# Minibinder edits against a phytanoyl-CoA dioxygenase family protein

The target was a phytanoyl-CoA dioxygenase family protein from a Gemmatimonadota bacterium.

Target sequence: MNRVEVKTFAPRAFETICDLSSGEEHIAGDLHWGDGFIINFNVGADQDWQEPSAEAPGWHKDGDWFRHFLDSPEQGLLSIVLWSDIDPRSGGTFIAPDSLGPIARYLEKFPGGLRPVDARFGEQIKHCQQFGEVTGRVGDVLLIHPYMLHAGSRNPSGRARFITNPPVSFVEPMQFHQADGNYTLVEQAVLHALDVDELDYRITGERERIVPERELRQRRMLEEQKARLGT

Starting binder: MSARAVAERDENGRIVRALLFVENDDDDDFDPEVLSAEYDEESGELRVRFRFRSRGRPRSYRDRMRAVQRFLQRIVDAFL

Co-folded model of the target and the binder:
């Protein structure tokens, strides 16, 4: 997929991403958008509307391509880009703004890291009491902390809803113990959610790129097709 | 230039959700014209051919986003 460079395509969004990353130098690589448009046509349109709540299905933390640590740099911010107008009750993403604490405490327990298939981040929604629905106009960008739980929602509106969820990767892992006491905004959010001024955090496992299950299914399908043709 | 989709269907076989990938080698043009679309049920792959009708004058950020929205909507309309 060809991508648009965020710096040139959406300079105001890029500037905001840089501010939330505490400087452009913290962002890994060239930031792009435009791969993997997520379309909700009418999910659950024949069911009663379900308000954003702990009872909604599908709560998750993004990142199926890396082992998750408290300090993971692979996703330092998450963008939710609205590629359509999204009215209330029209398939907007549900968010749980108070999920940072539960997710931070959960990740802290596993300094060896959690693979995506083992992590069960969504189960932490049981500790949350604040929920919202993302609405807005085409071109709006929501920037959320990488720990923030979010979910898809029902779309009874009669119109398809289009979004992407591009991550912002950081150059270095987050730091929770600095001699000068200076932390990035993302780091401060974690320390605040844990109710500490600093944290002596060290991983005990190795950072790992994971091949997502969707990619493995594509490879198996290609291998099966080759075997049939080769026969 | 093409697009690929992985679709989720409900119990009645209707597409309710999709993940759409657009394969485009020109990132300067935001006003594409869809020429054809083909869905391969065996692979689950949607292939969309398109071309850029004109480059026009540079548009505001919001106008460019709406151009992409119209393009995505045309793809959706071709298959629903």
């Amino acid at each position: 997929m060809n991508r648009v460079e965020v710096k040139t395509f959406a300079p105001r969004a890029f500037e905001t991403i840089c501010d939330l990353s505490s400087g452009e130098e913290h962002i890994a690589g060239d930031l792009h958008w435009g791969d993997g448009f997520i379309i909700n046509f009418n999910v659950g349109a024949d069911q009663d509307w379900q308000e954003p709540s702990a009872e909604a299905p599908g709560w998750h933390k993004d990142g199926d391509w890396f082992r998750h640590f408290l300090d993971s740099p692979e996703q330092g911010l998450l963008s939710i880009v609205l590629w359509s107008d999204i009215d209330p009750r029209s398939g907007g993403t549900f968010i749980a703004p108070d999920s940072l604490g539960p997710i931070a405490r959960y990740l802290e327990k596993f300094p060896g890291g959690l693979r995506p298939v083992d992590a069960r981040f969504g189960e932490q929604i049981k500790h949350c009491q604040q929920f919202g629905e993302v609405t807005g106009r085409v071109g709006d960008v929501l920037l959320i902390h990488p720990y923030m739980l979010h979910a898809g929602s029902r779309n009874p509106s009669g119109r398809a809803r289009f979004i992407t969820n591009p991550p912002v990767s950081f150059v270095e892992p987050m730091q929770f113990h600095q001699a000068d006491g200076n932390y990035t905004l993302v780091e401060q959010a974690v320390l605040h959610a844990l109710d500490v001024d600093e944290l002596d955090y060290r991983i005990t496992g190795e950072r790992e790129r994971i091949v997502p299950e969707r990619e493995l299914r594509q490879r198996r399908m290609l291998e099966e097709q080759k075997a049939r043709l080769g026969t | 230039m093409s697009a690929r989709a992985v679709a989720e269907r409900d119990e009645n076989g209707r597409i309710v959700r999709a993940l759409l990938f657009v394969e485009n080698d020109d990132d300067d043009d935001f006003d594409p014209e869809v020429l054809s679309a083909e869905y391969d049920e065996e692979s689950g792959e949607l292939r969309v051919r398109f071309r850029f009708r004109s480059r026009g004058r540079p548009r505001s950020y919001r106008d460019r986003m709406r151009a992409v929205q119209r393009f995505l909507q045309r793809i959706v309309d071709a298959f629903l």

All structures and changes in binding described here were computed, not measured.

## 1. E to V at position 23

The binder's loop residue E23, which only grazed target M1, was changed to valine. The mutant was predicted to bind more weakly than the starting design, which remained the incumbent. It could not be placed on the target with confidence, so the cause was uncertain.

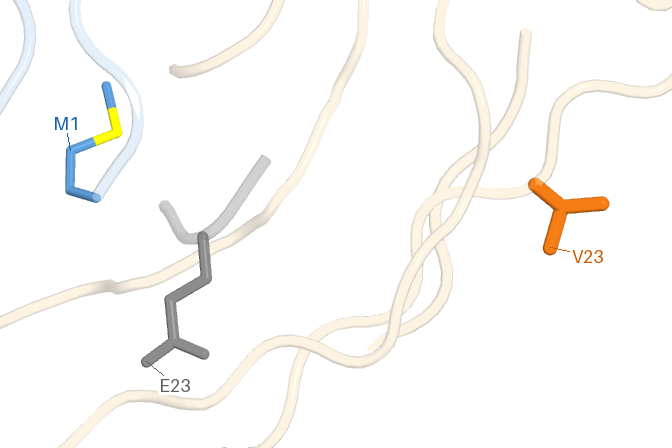
E to V at position 23 near target M1, overlaid on the earlier pose, with the old side chain gray, the new one orange and the target blue. Only one of the repeated predictions is pictured each time, with dashes for its possible hydrogen bonds; the discussion ignores those that don't recur across predictions.

## 2. L to F at position 72

Phenylalanine replaced L72, a binder helix residue that packed against target F37 and F162. This edit was predicted to be damaging and was dropped. No reliable pose emerged, though a rigid ring may have fitted poorly against the two target aromatics.

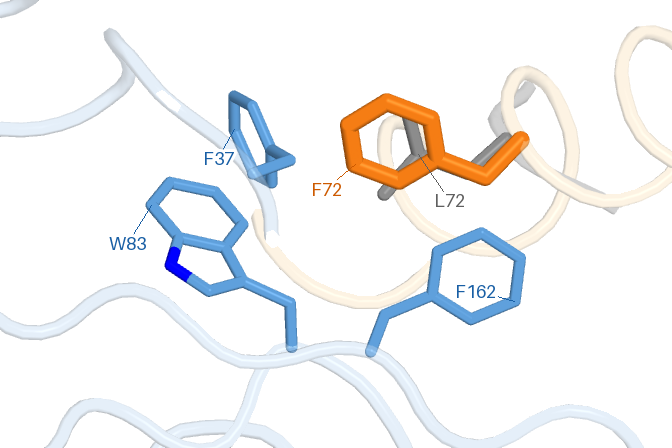
L to F at position 72, with target F37, W83 and F162.

## 3. F to R at position 52

F52, in a binder loop with no consistent target contact, became arginine. The mutant was predicted to bind far more tightly and became the incumbent. R52 made no lasting contact either, although binder F79 now packed against target F41. That hardly explained so large a gain, which may have arisen through the binder's own conformation.

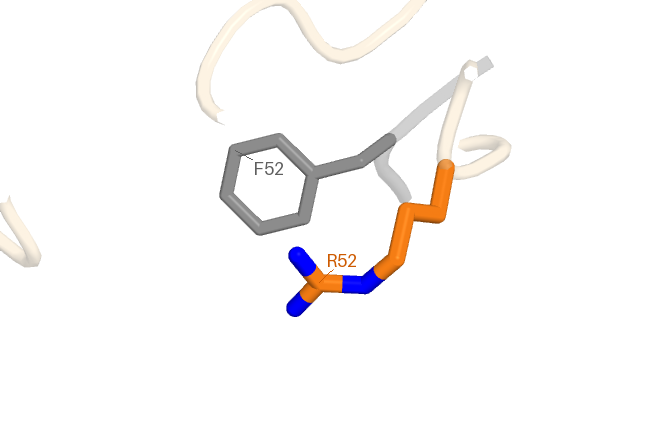
F to R at position 52, with the old binder overlaid on the new pose and no target residue nearby.

## 4. M to I at position 65

In the binder helix, M65 rested against target F9, W83 and G139. Changing it to isoleucine was predicted to weaken binding, so methionine stayed. I65 kept those partners and added target V138, while binder Q69 lost its contact with V138. A shorter, branched side chain probably suited this hydrophobic patch less well than flexible methionine.

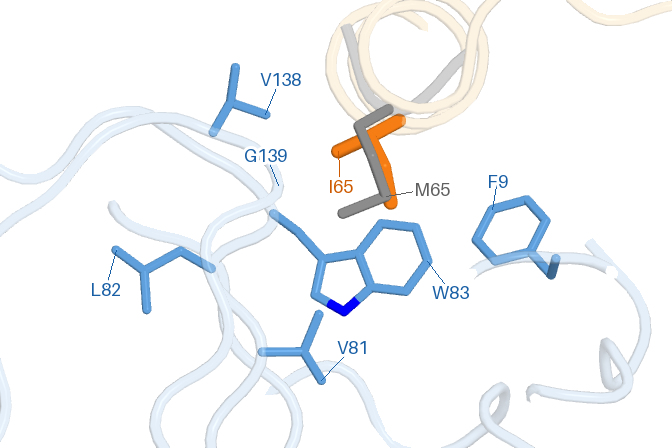
M to I at position 65, with target F9, W83, V138 and G139.

## 5. V to N at position 22

Asparagine took the place of the binder's V22, a loop residue that brushed target D35 in the incumbent. Predicted binding was much weaker, and the edit was discarded. N22 only skimmed target N2, binder F21 lost target D35, and binder Q69 lost target V138. Valine favors an extended backbone, so it may have steadied the end of the binder strand lying along the target.

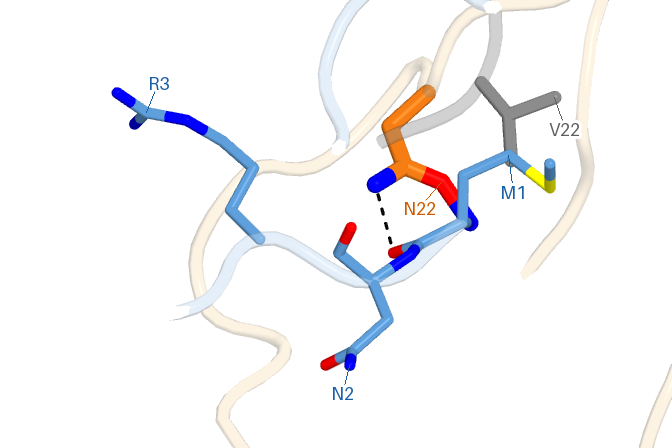
V to N at position 22, with target M1, N2 and R3 and the old binder overlaid on the new pose.

## 6. M to Q at position 65

The binder's M65, packed against target F9, W83 and G139, was next changed to glutamine. The edit was predicted to be severely damaging and was set aside. Q65 reached the same residues, but binder R66 lost its salt bridge to target D85. Glutamine roughly matches methionine in length, so burying a polar amide was the likely cost, and a larger one than isoleucine's change of shape.

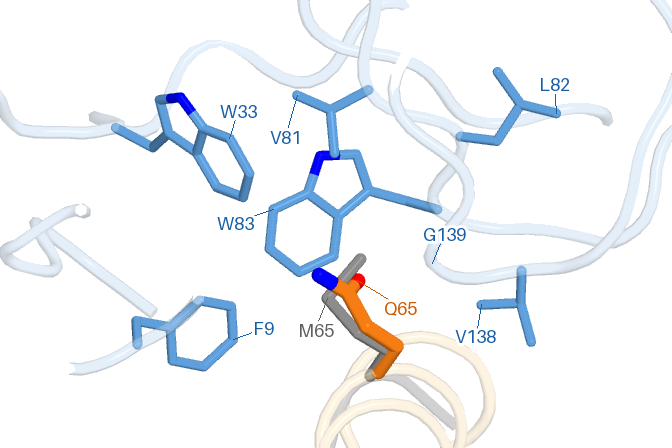
M to Q at position 65, with target F9, W83, V138 and G139.

## 7. Q to A at position 69

Binder helix residue Q69, which lay against target W83, S84 and V138, was trimmed to alanine. The mutant was predicted to bind more weakly, leaving the incumbent in place. A69 made only marginal contact with target W83 and V138, and the salt bridge from binder R66 to target D85 disappeared. A methyl group was probably too short to cover this surface.

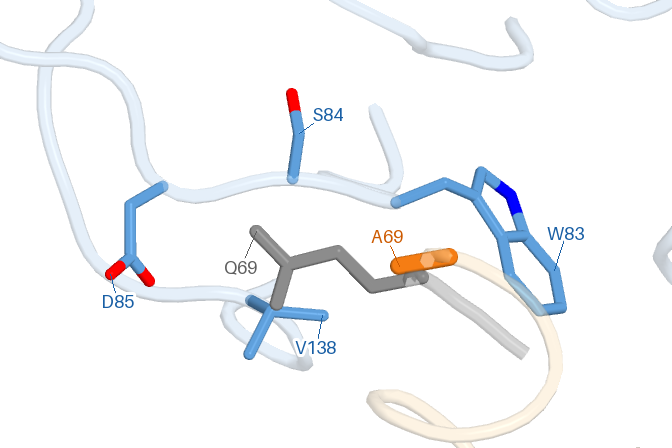
Q to A at position 69, with target W83, S84, D85 and V138.

## 8. L to M at position 72

Methionine was substituted for the binder's L72, which sat against target F37 and F162. The prediction was for weaker binding, and leucine was retained. M72 touched the same pair, while binder Q69 shifted from target V138 to F162. With phenylalanine also disfavored, the site appeared to prefer leucine's compact shape over hydrophobicity alone.

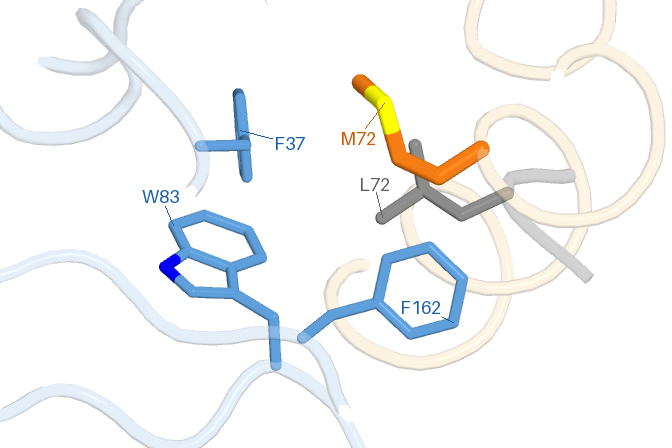
L to M at position 72, with target F37, W83 and F162.

## 9. N to Y at position 24

The binder's loop residue N24, in faint contact with target N2, became tyrosine. This was predicted to be advantageous, and the mutant took over as the incumbent. Y24 packed against target V4, G34, F37 and W83 and hydrogen-bonded to the backbone of target W33 and G34. Binder E23 and R62 gained contacts with target N2 and R137 respectively, while binder V68 lost target F37 and binder Q69 lost target V138. Tyrosine likely suited the site because it offered both a ring for the hydrophobic residues and a hydroxyl for the backbone.

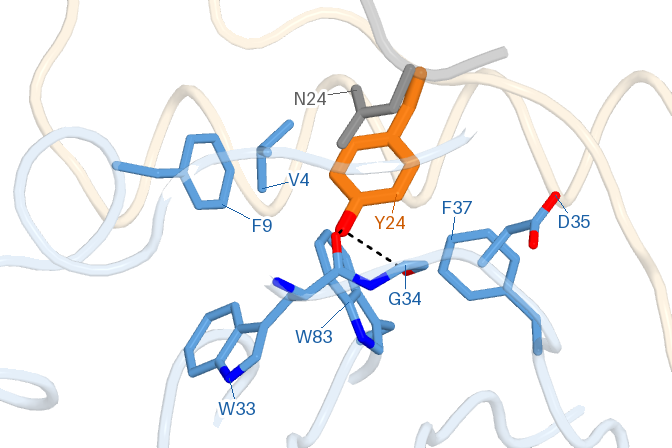
N to Y at position 24, with target V4, W33, G34, F37 and W83.

## 10. P to L at position 58

P58, a binder loop residue without a persistent target contact, was changed to leucine. The edit was predicted to weaken binding and was not kept. L58 also stayed clear of the target. Binder Q69 regained target V138, but binder E23 lost target N2, and binder Y24 lost target V4 and its hydrogen bond to W33. Proline's rigidity may have helped position the interface indirectly.

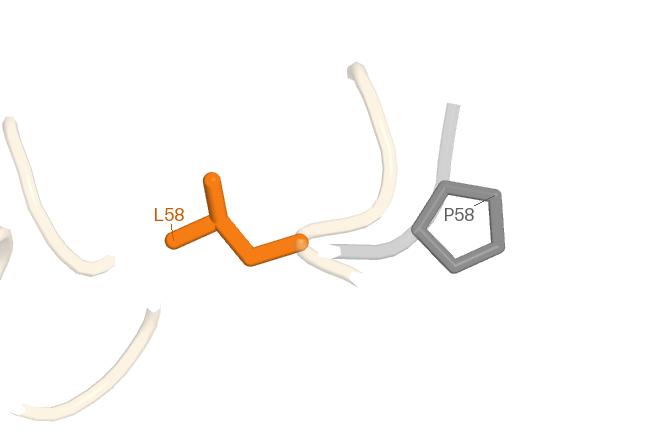
P to L at position 58, with the old binder overlaid on the new pose and no target residue nearby.

## 11. R to S at position 17

On the binder strand that paired with the target, R17 packed against target V43. With serine there, the mutant was predicted to bind more weakly, so the incumbent stood. S17 merely grazed target I39, N40, F41 and V43. The small side chain probably lacked the packing surface supplied by arginine's long stem.

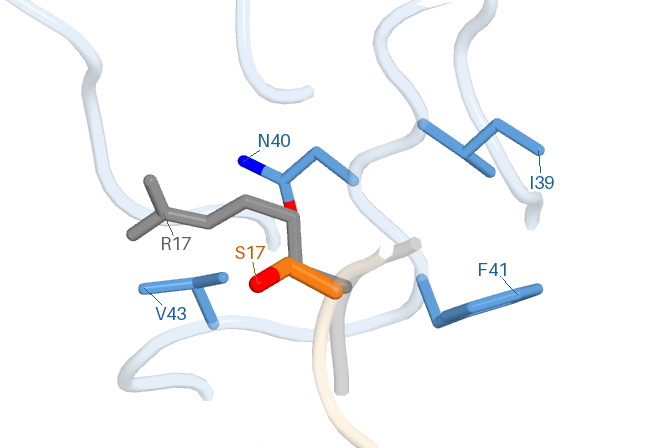
R to S at position 17, with target I39, N40, F41 and V43.

## 12. D to P at position 26

Proline replaced the binder's D26, a loop residue resting on target V4. The edit was predicted to strengthen binding and was carried into a new incumbent. P26 packed against target M1, V4 and F9, while binder Y24 gave up V4 and gained target N2 and D35. A nonpolar ring plausibly matched this hydrophobic patch better than a carboxylate, and it may also have stiffened the loop.

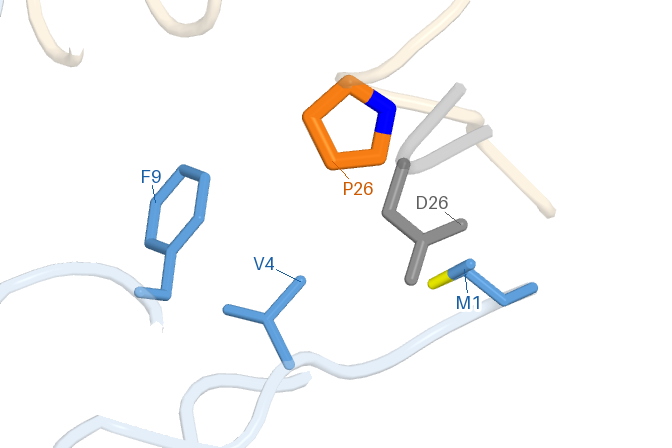
D to P at position 26, with target M1, V4 and F9 and the old binder overlaid on the new pose.

## 13. L to F at position 80

The binder's C-terminal L80, which leaned on target F41, became phenylalanine. The edit was predicted to be tolerated, with essentially no change in binding, and was not adopted. F80 kept the F41 contact, and binder Y24 regained target V4. Either hydrophobic side chain seemed adequate here.

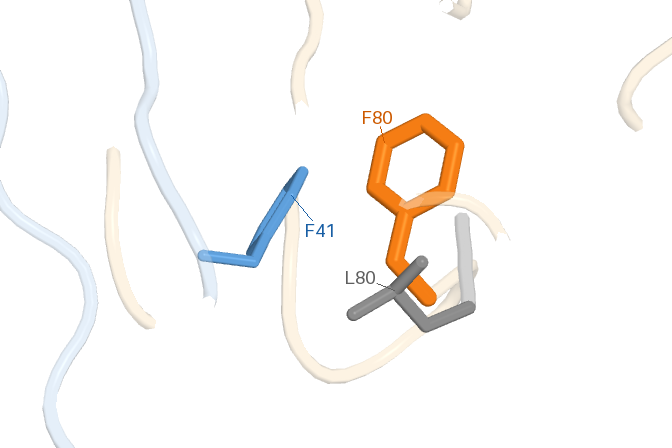
L to F at position 80, with target F41.

## 14. R to F at position 17

The binder's R17, still against target V43, was changed to phenylalanine. The mutant was predicted to bind about as tightly as the incumbent, which was retained. F17 spread across target I38, I39, N40 and V43 without a net benefit. Taken with the serine result, this suggested that bulk mattered more than charge.

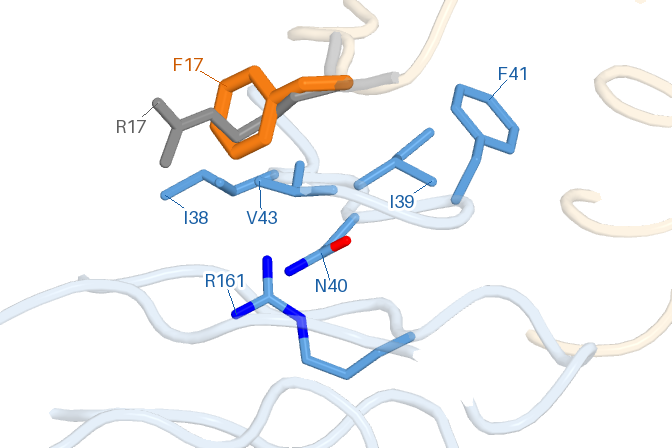
R to F at position 17, with target I38, I39, N40 and V43.

## 15. Q to N at position 69

Binder Q69, now touching target W83 and S84, was shortened to asparagine. Predicted binding was effectively unchanged, and glutamine stayed. N69 kept both contacts and added a hydrogen bond to the backbone of target W83. Unlike alanine, either amide apparently had enough reach.

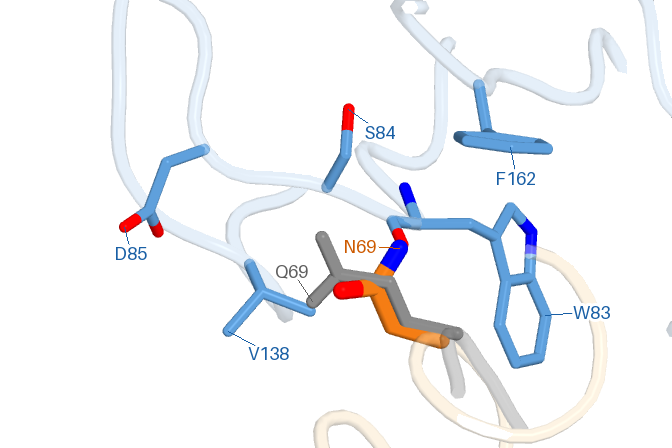
Q to N at position 69, with target W83, S84 and D85.

## 16. E to R at position 23

The binder's E23, by now packed against target M1, was swapped for arginine. The edit was predicted to be damaging and was left out. R23 packed against target N2 instead, and binder Y24 lost its own contact there. Both valine and arginine removed a negative charge near the target's N-terminus, which may have mattered, although no salt bridge was seen.

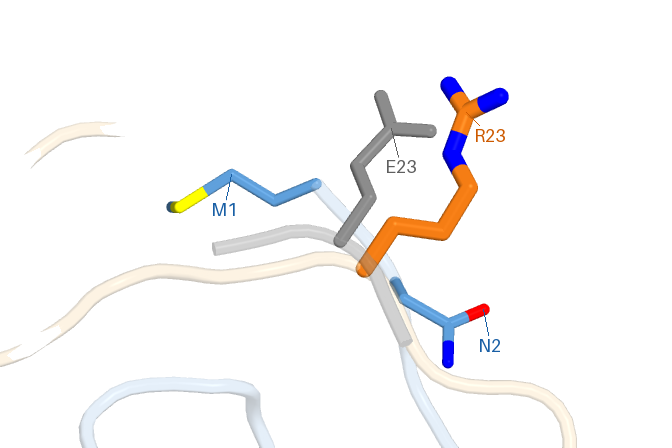
E to R at position 23, with target M1 and N2.

## 17. R to H at position 64

Histidine replaced R64, a binder helix residue lying against target F9. The mutant was predicted to bind more weakly and did not displace the incumbent. H64 kept the F9 contact and binder Y61 gained target W33, but binder Y24 lost both hydrogen bonds to target W33 and G34, as well as its packing on D35. The cost therefore seemed to come from unsettling the tyrosine.

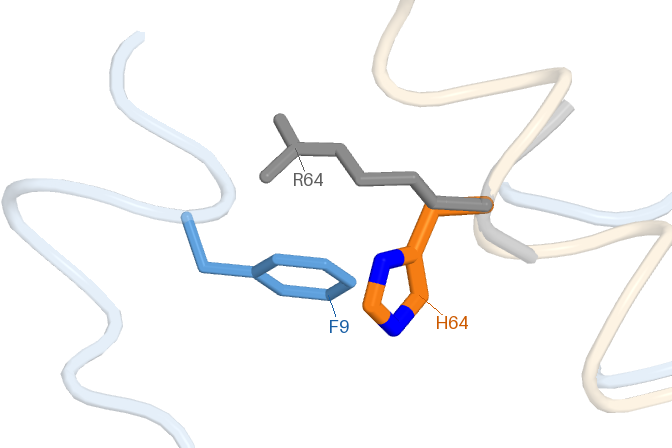
R to H at position 64, with target F9.

## What the predictions favored

The best design carried F to R at position 52, N to Y at position 24 and D to P at position 26. It was predicted to bind far more tightly than the starting design, with a confidently modelled interface.

Final binder: MSARAVAERDENGRIVRALLFVEYDPDDDFDPEVLSAEYDEESGELRVRFRRRSRGRPRSYRDRMRAVQRFLQRIVDAFL

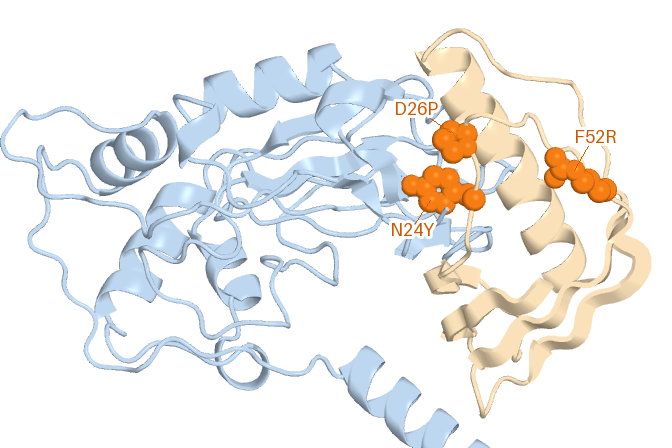
The final complex, with the target pale blue, the binder pale orange and the edited side chains as orange spheres.

The predictions favored a binder that met this target with a strand, a loop and a helix. Binder V16, A18 and L20 made backbone hydrogen bonds along the target stretch from G36 to N42. Position 17 did best with a large side chain, and position 22 preferred valine to asparagine. In the loop, tyrosine at 24 suited target F37, W83 and the nearby backbone, proline at 26 suited target M1, V4 and F9, and glutamate was best kept at 23.

Along the helix, the predictions favored arginine at 64 against target F9, methionine at 65 against target F9 and W83, an amide at 69 beside target W83 and S84, and leucine at 72 against target F37 and F162. Binder Y61 also packed on target F9, and binder R62 and R66 formed salt bridges with target D140 and D85, though these three positions were never varied. At 80, leucine or phenylalanine served against target F41. Away from the interface, arginine at 52 and proline at 58 were preferred for reasons that remained unclear.

The edits most disfavored by the predictions put polar amides at 22 and 65. Very small side chains at 17 and 69, reshaped hydrophobic residues at 65 and 72, and edits that loosened the hold of binder Y24 were also predicted to weaken binding.